# Mutating a minibinder against a Streptomyces peptidoglycan binding-like domain

The target is a peptidoglycan binding-like domain-containing protein from Streptomyces.

Target sequence: MDPDGAGTLREGATGPEVTELQQRLLRIPDVYRDGATSGSYDPTLTAAVARFQLWYGIRGDETGVYGNDTRAALESRTAPVSG

Starting minibinder: PSKKEELKEERKEVIEKGREVFRKLLDEMGVSEEDREKAEEVFDKMIEAVENPEEFEEAAKELKKIVKGSEELVDFAEFLKRRLKEIEEEVYAN

Co-folded model of the target and the binder:
Amino acid sequence: MDPDGAGTLREGATGPEVTELQQRLLRIPDVYRDGATSGSYDPTLTAAVARFQLWYGIRGDETGVYGNDTRAALESRTAPVSG
Amino acid sequence: PSKKEELKEERKEVIEKGREVFRKLLDEMGVSEEDREKAEEVFDKMIEAVENPEEFEEAAKELKKIVKGSEELVDFAEFLKRRLKEIEEEVYAN
């Protein structure tokens, strides 16, 4: 049903899952400074996800795409933002 | 493959993906093709100056002259520099 896996986010996505991603990235040093928690996956967020991937050596997802490997790494480094 | 070999391959991949991200940022900023070519040359200088802060800062000044509002571009290059230095340090530690 979802070939990219549940919860894969990419440029153009909107909603609370994007807001959560943005909130978590703000807690990571130097990847999403001054970033908004807009709920919109814009090009700035795409760049921030790519920075996170480059910094932590995430290789399983497309650059700038918040897939399963990126999510696992980000969630392991951040406390839950919402239940 | 050894840990050192894996880290050197990671360094190459980081540079290649970093260039891809840099180009995406330039596209978003609406930079002209001429200015894009100049900015990419300066990016290469910044990558080559990873171990030389004065050369890196000089290249960052060049980038700011080419692209107005280039703070994000400079921040990304600085971020990439730190990542590359970390990888190099891990090569020597292992």

All structures and effects described here are computational predictions, and none has been confirmed by experiment.

## Glu72Asp

Glu72Asp is expected to reduce affinity relative to the starting design. Glu72, on binder helix 4, forms a salt bridge with target Arg51. Aspartate keeps the charge but is one carbon shorter, which may weaken that pairing in this setting, although the mutant cannot be placed reliably on the target.

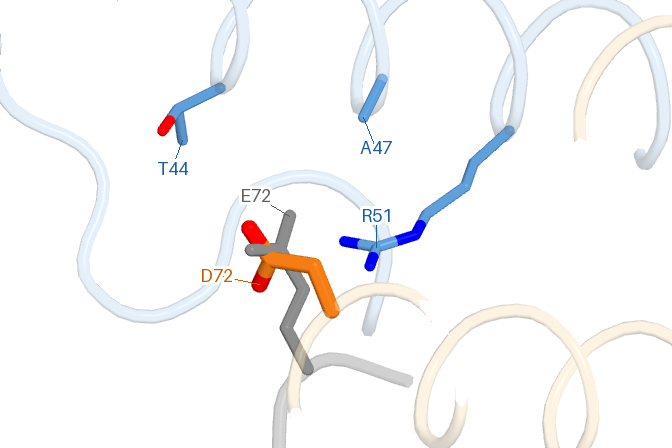
Glu72Asp near target Thr44, Ala47 and Arg51, with the old side chain gray, the new one orange and target residues blue. Only one of the repeated predictions is pictured each time, with dashes for its possible hydrogen bonds; only those that persist from model to model count as bonds in the text.

## Glu10Lys/Glu20Ile/Arg82Ala

With Glu10Lys/Glu20Ile/Arg82Ala, computed binding goes down. The two helix 1 glutamates only graze the target, whereas Arg82 on helix 4 pairs with target Asp30 and lies against Trp55. Alanine can do neither, a plausible cost, but no dependable pose emerges and the three effects cannot be separated.

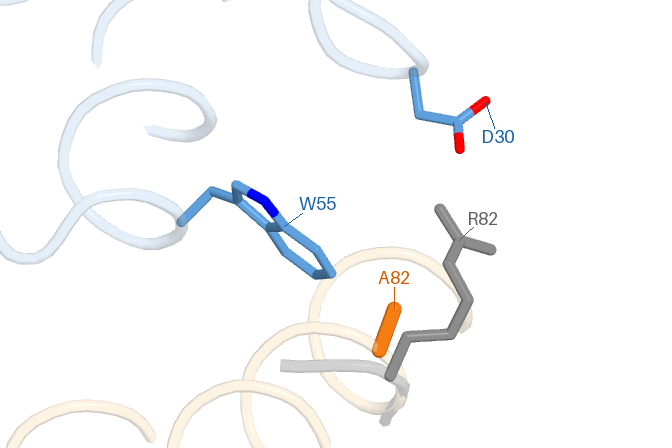
Arg82Ala overlaid on the earlier design's pose, with target Asp30 and Trp55.

## Val14Ile/Lys17Glu/Arg83Ile

Val14Ile/Lys17Glu/Arg83Ile is expected to reduce affinity. In the starting design, Val14 brushes target Leu54, while Lys17 rests on it and hydrogen-bonds to target Thr63. Arg83 lies on target Trp55 and hydrogen-bonds to the backbone of Leu54 and Trp55. An isoleucine side chain cannot supply those bonds, which may contribute, though the mutant's placement is uncertain.

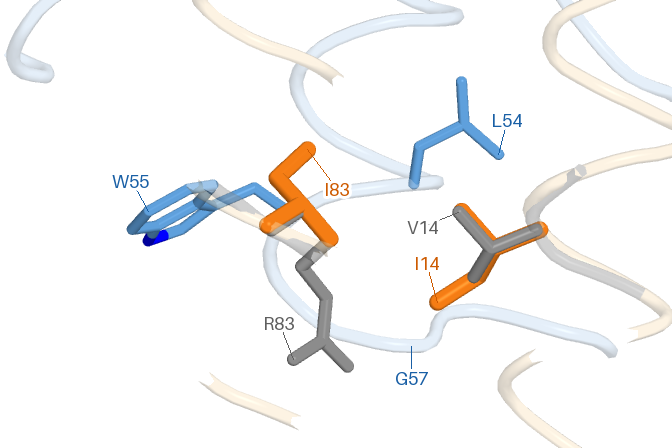
Arg83Ile and Val14Ile overlaid on the earlier design's pose, with target Leu54, Trp55 and Gly57.

## Phe79Val/Arg83Ile

Computed binding goes down for Phe79Val/Arg83Ile, again without a trustworthy pose. Phe79 on helix 4 contacts target Val31, Arg51 and Trp55, and valine has less reach. Losing Arg83 is common to this mutant and the previous one, which suggests that it matters without proving it.

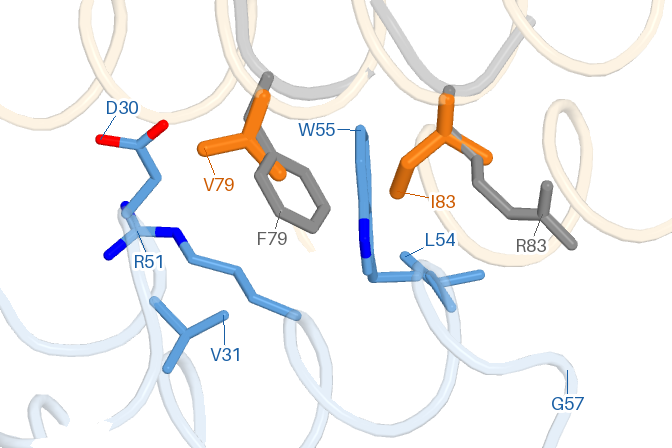
Phe79Val and Arg83Ile overlaid on the earlier design's pose, with target Asp30, Val31, Arg51, Leu54, Trp55 and Gly57.

## Val21Lys/Asp75Glu/Glu86Asp

Val21Lys/Asp75Glu/Glu86Asp is expected to reduce affinity, so the starting design remains the current lead. Val21 on helix 1 lightly touches target Ala50, Leu54 and Thr63, a largely nonpolar patch that may not suit lysine. The other mutations resize acids that meet target Arg33 and Trp55, respectively. With no reliable pose, the cause stays open.

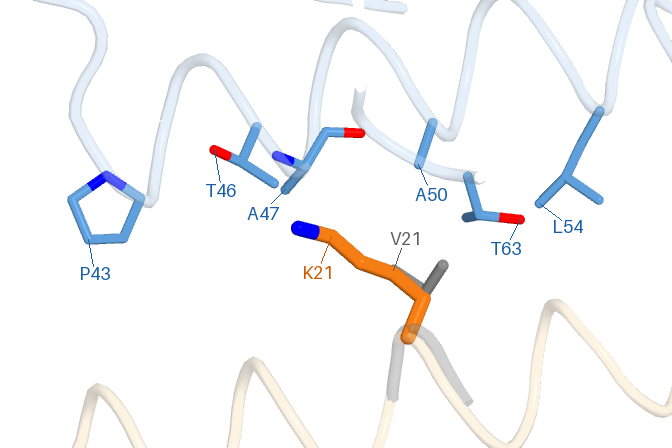
Val21Lys overlaid on the earlier design's pose, with target Pro43, Thr46, Ala47, Ala50, Leu54 and Thr63.

## Glu10Thr/Lys24Leu

Glu10Thr/Lys24Leu is expected to enhance affinity and becomes the current lead. Lys24 on helix 1 has no lasting target contact, but leucine settles against target Thr46, and binder Val21 now presses on Ala50. Thr10 gives up a faint contact with target Gly57, and binder Asp75 loses its salt bridge to Arg33. Added nonpolar packing is the likeliest benefit, though neither mutation is tested alone.

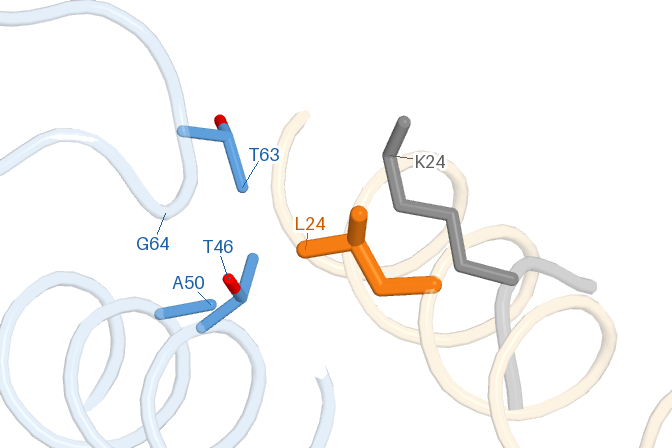
Lys24Leu with target Thr46, Ala50, Thr63 and Gly64.

## Glu28Ala

Computed binding goes up with Glu28Ala, which is carried forward. Both side chains touch target Pro43, and with alanine, binder Leu25 gains contact with target Ala47. A small, uncharged residue probably lets this part of helix 1 sit more snugly.

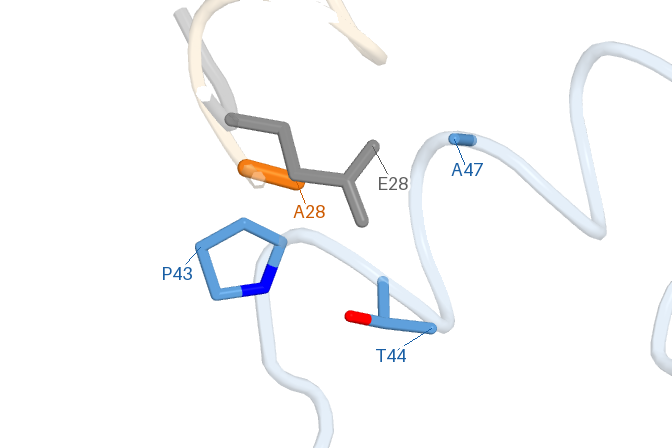
Glu28Ala with target Pro43, Thr44 and Ala47.

## Phe79Glu/Glu90Asp

Phe79Glu/Glu90Asp is expected to enhance affinity and takes over as the current lead. Position 90 has no persistent target contact before or after. Phe79 touches target Asp30, Val31, Arg51, Leu54 and Trp55, whereas glutamate keeps only the Trp55 packing and brings its charge near Asp30. Those changes look unfavorable, but binder Phe76 and Leu80 both gain contact with Trp55. Removing the bulky ring may allow that repacking.

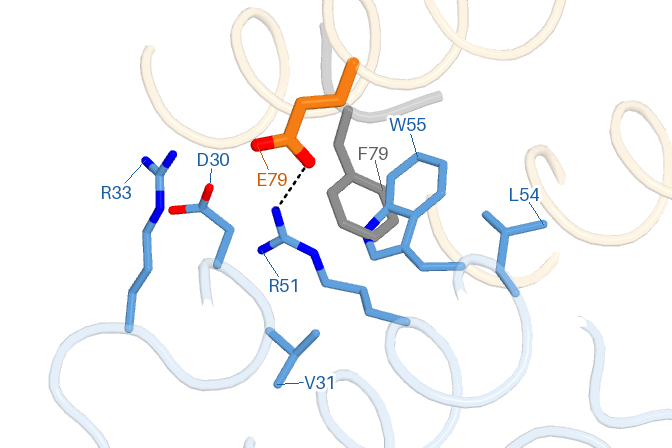
Phe79Glu with target Asp30, Val31, Arg33, Arg51, Leu54 and Trp55.

## Phe76Asp/Arg83Phe

Phe76Asp/Arg83Phe sends computed binding sharply down. Asp76 forms a salt bridge with target Arg51 but forfeits the ring's packing against Arg51, Leu54 and Trp55. Phe83 still touches Trp55 but cannot hydrogen-bond to its backbone. The bridge between binder Asp75 and target Arg33, which has returned in the current lead, also disappears. One new charge pair apparently cannot repay these losses.

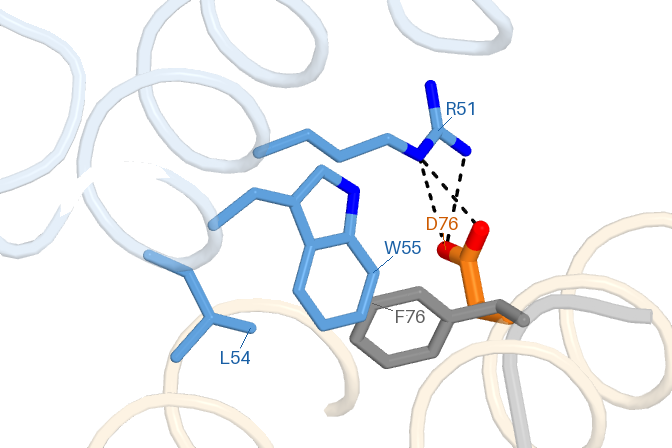
Phe76Asp with target Arg51, Leu54 and Trp55.

## Val21Leu/Ala28Pro

Val21Leu/Ala28Pro is expected to reduce affinity greatly. Leu21 keeps target Ala50 and Arg51 but trades Leu54 for Ala47, and Pro28 loses contact with target Pro43. Binder Leu24 and Leu25 both leave Ala47, and Phe76 leaves Arg51. Extra bulk at 21 or a proline distorting helix 1 could each explain such widespread loosening.

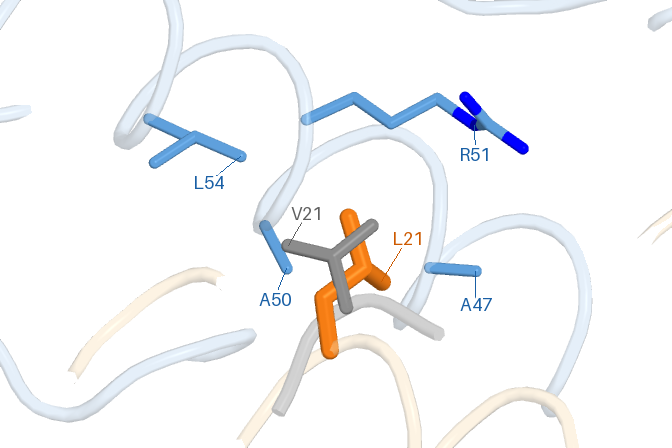
Val21Leu with target Ala47, Ala50, Arg51 and Leu54.

## Leu24Glu/Glu79Phe

Computed binding goes down steeply with Leu24Glu/Glu79Phe, and the pose becomes unreliable. Glu24 replaces a leucine that covers target Thr46 and Ala47, a poor setting for a charge. Restoring Phe79 may also undo the repacking around target Trp55. Because earlier leads tolerate Phe79, position 24 is the stronger suspect.

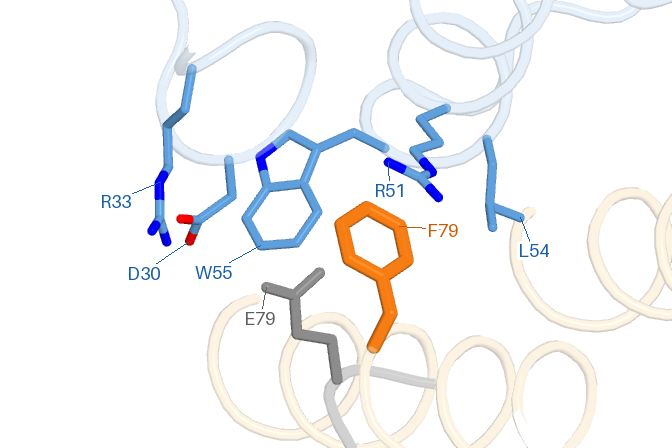
Glu79Phe overlaid on the earlier design's pose, with target Asp30, Arg33, Arg51, Leu54 and Trp55.

## Ala28Glu/Glu72Pro/Asp75Val

Ala28Glu/Glu72Pro/Asp75Val is expected to reduce affinity by a wide margin. Glu28 exchanges packing on target Pro43 for packing and a hydrogen bond with Thr44, while binder Leu25 loses Ala47. Pro72 and Val75 make no stable target contact, so the salt bridges to Arg51 and Arg33 both vanish. Those losses, and possibly proline strain in helix 4, seem to outweigh the new hydrogen bond.

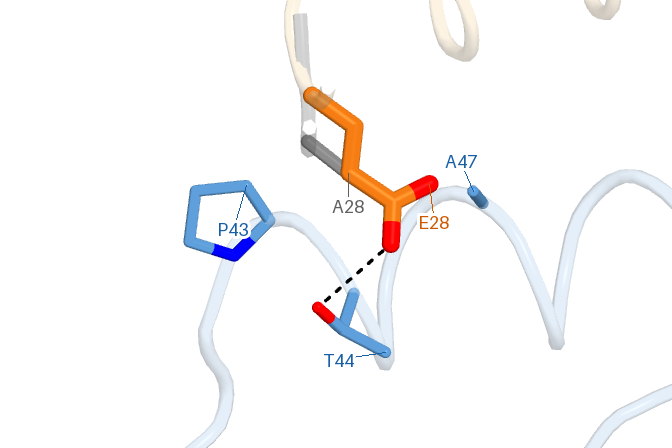
Ala28Glu with target Pro43, Thr44 and Ala47.

## Glu13Thr

Glu13Thr leaves computed binding essentially unchanged and is not adopted. Glu13 on helix 1 lies against target Arg59 and forms a salt bridge with it, while threonine only skims it. This pair appears to contribute little, perhaps because water competes for both charges.

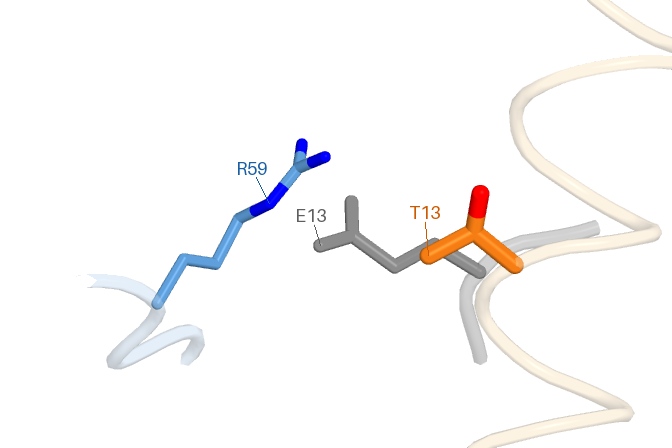
Glu13Thr with target Arg59.

## Val14Met

Val14Met is expected to enhance affinity and joins the current lead. Methionine, like valine, makes only glancing contact with target Leu54. Binder Lys17 loses its hydrogen bond to target Thr63, and Glu79 no longer sits close to target Asp30. Less repulsion might help, but the contacts do not clearly explain the gain.

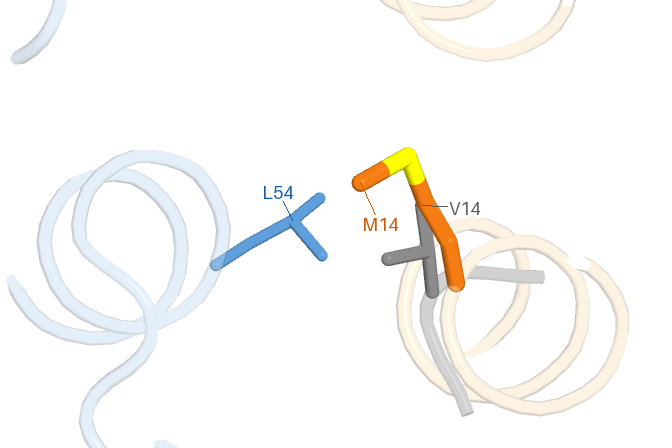
Val14Met with target Leu54.

## Lys17Gln

With Lys17Gln, predicted affinity stays about level, so lysine is kept. Lys17 now only grazes target Leu54 and Thr63, whereas glutamine rests against Leu54. Binder Glu79 again approaches the like charge of target Asp30, and the two effects may cancel.

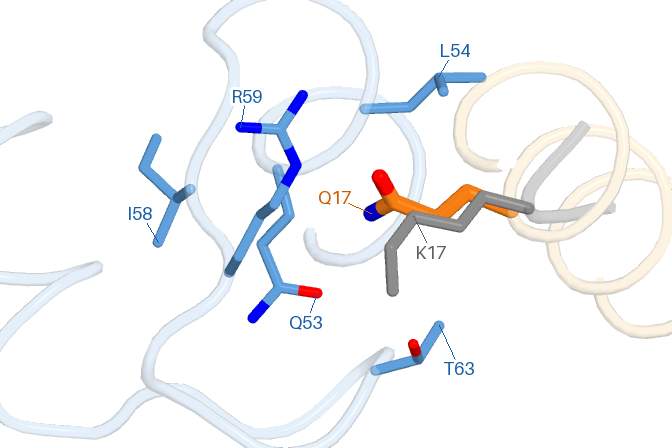
Lys17Gln with target Gln53, Leu54, Ile58, Arg59 and Thr63.

## Glu72Asp/Val74Ile/Asp75Ile

Computed binding goes up with Glu72Asp/Val74Ile/Asp75Ile, which becomes the current lead. Where Glu72 pairs with target Arg51 alone, Asp72 bridges both Arg51 and Arg33. Ile75 replaces a salt bridge to Arg33 with packing against it, and position 74 stays off the interface. The gain comes despite Asp72 and Glu79 both lying near target Asp30. Since Glu72Asp alone is unfavorable in the starting design, its effect seems to depend on its surroundings, perhaps on removal of the nearby acid at 75.

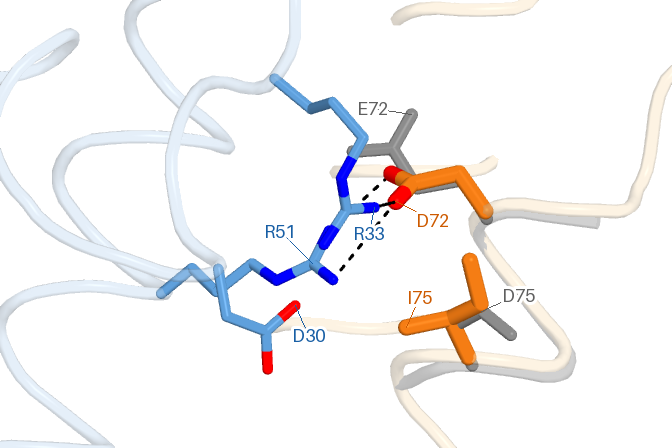
Glu72Asp and Asp75Ile with target Asp30, Arg33 and Arg51.

## The resulting design

The best design overall carries Glu10Thr/Val14Met/Lys24Leu/Glu28Ala/Glu72Asp/Val74Ile/Asp75Ile/Phe79Glu/Glu90Asp. Its predicted binding is far stronger than that of the starting design, and its interface is modelled with confidence.

Final sequence: PSKKEELKETRKEMIEKGREVFRLLLDAMGVSEEDREKAEEVFDKMIEAVENPEEFEEAAKELKKIVKGSEDLIIFAEELKRRLKEIEEDVYAN

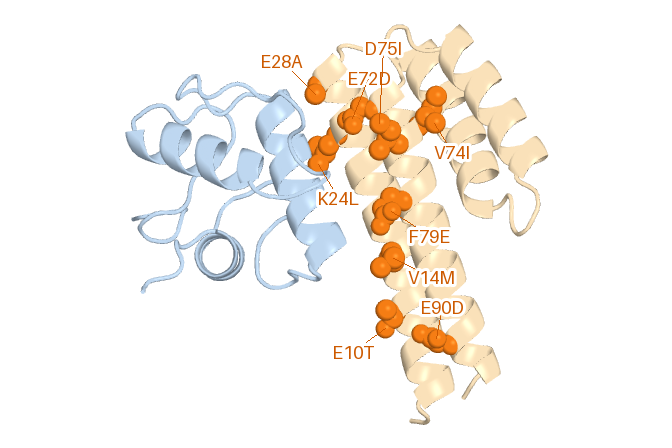
The whole final complex, with the target pale blue, the binder pale orange and side chains that differ from the start as orange spheres.

## What this target wants from a binder

Along binder helix 1, the predictions favor nonpolar side chains against the target helix running from Pro43 to Leu54: valine at 21, leucines at 24 and 25, and a small alanine at 28. Methionine is preferred to valine at 14 for unclear reasons. Glu20 hydrogen-bonds to target Thr63, while positions 13 and 17 tolerate the neutral polar replacements tried.

On helix 4, they favor surrounding target Trp55 with Phe76, Leu80 and Arg83, whose side chain also hydrogen-bonds to the target backbone. Glutamate serves at 79, possibly by leaving room for that packing. Target Arg33 and Arg51 are best met by an acid at 72, with aspartate favored in the company of Ile74 and Ile75.

The predictions argue against charges at 21, 24, 28 or 76, prolines in the contacting helices, and replacing Arg83 with a nonpolar residue. Most of these warnings come from combined mutations, so they are less certain for any one position. In these models, a new salt bridge or hydrogen bond does not rescue a mutant that also gives up established contacts.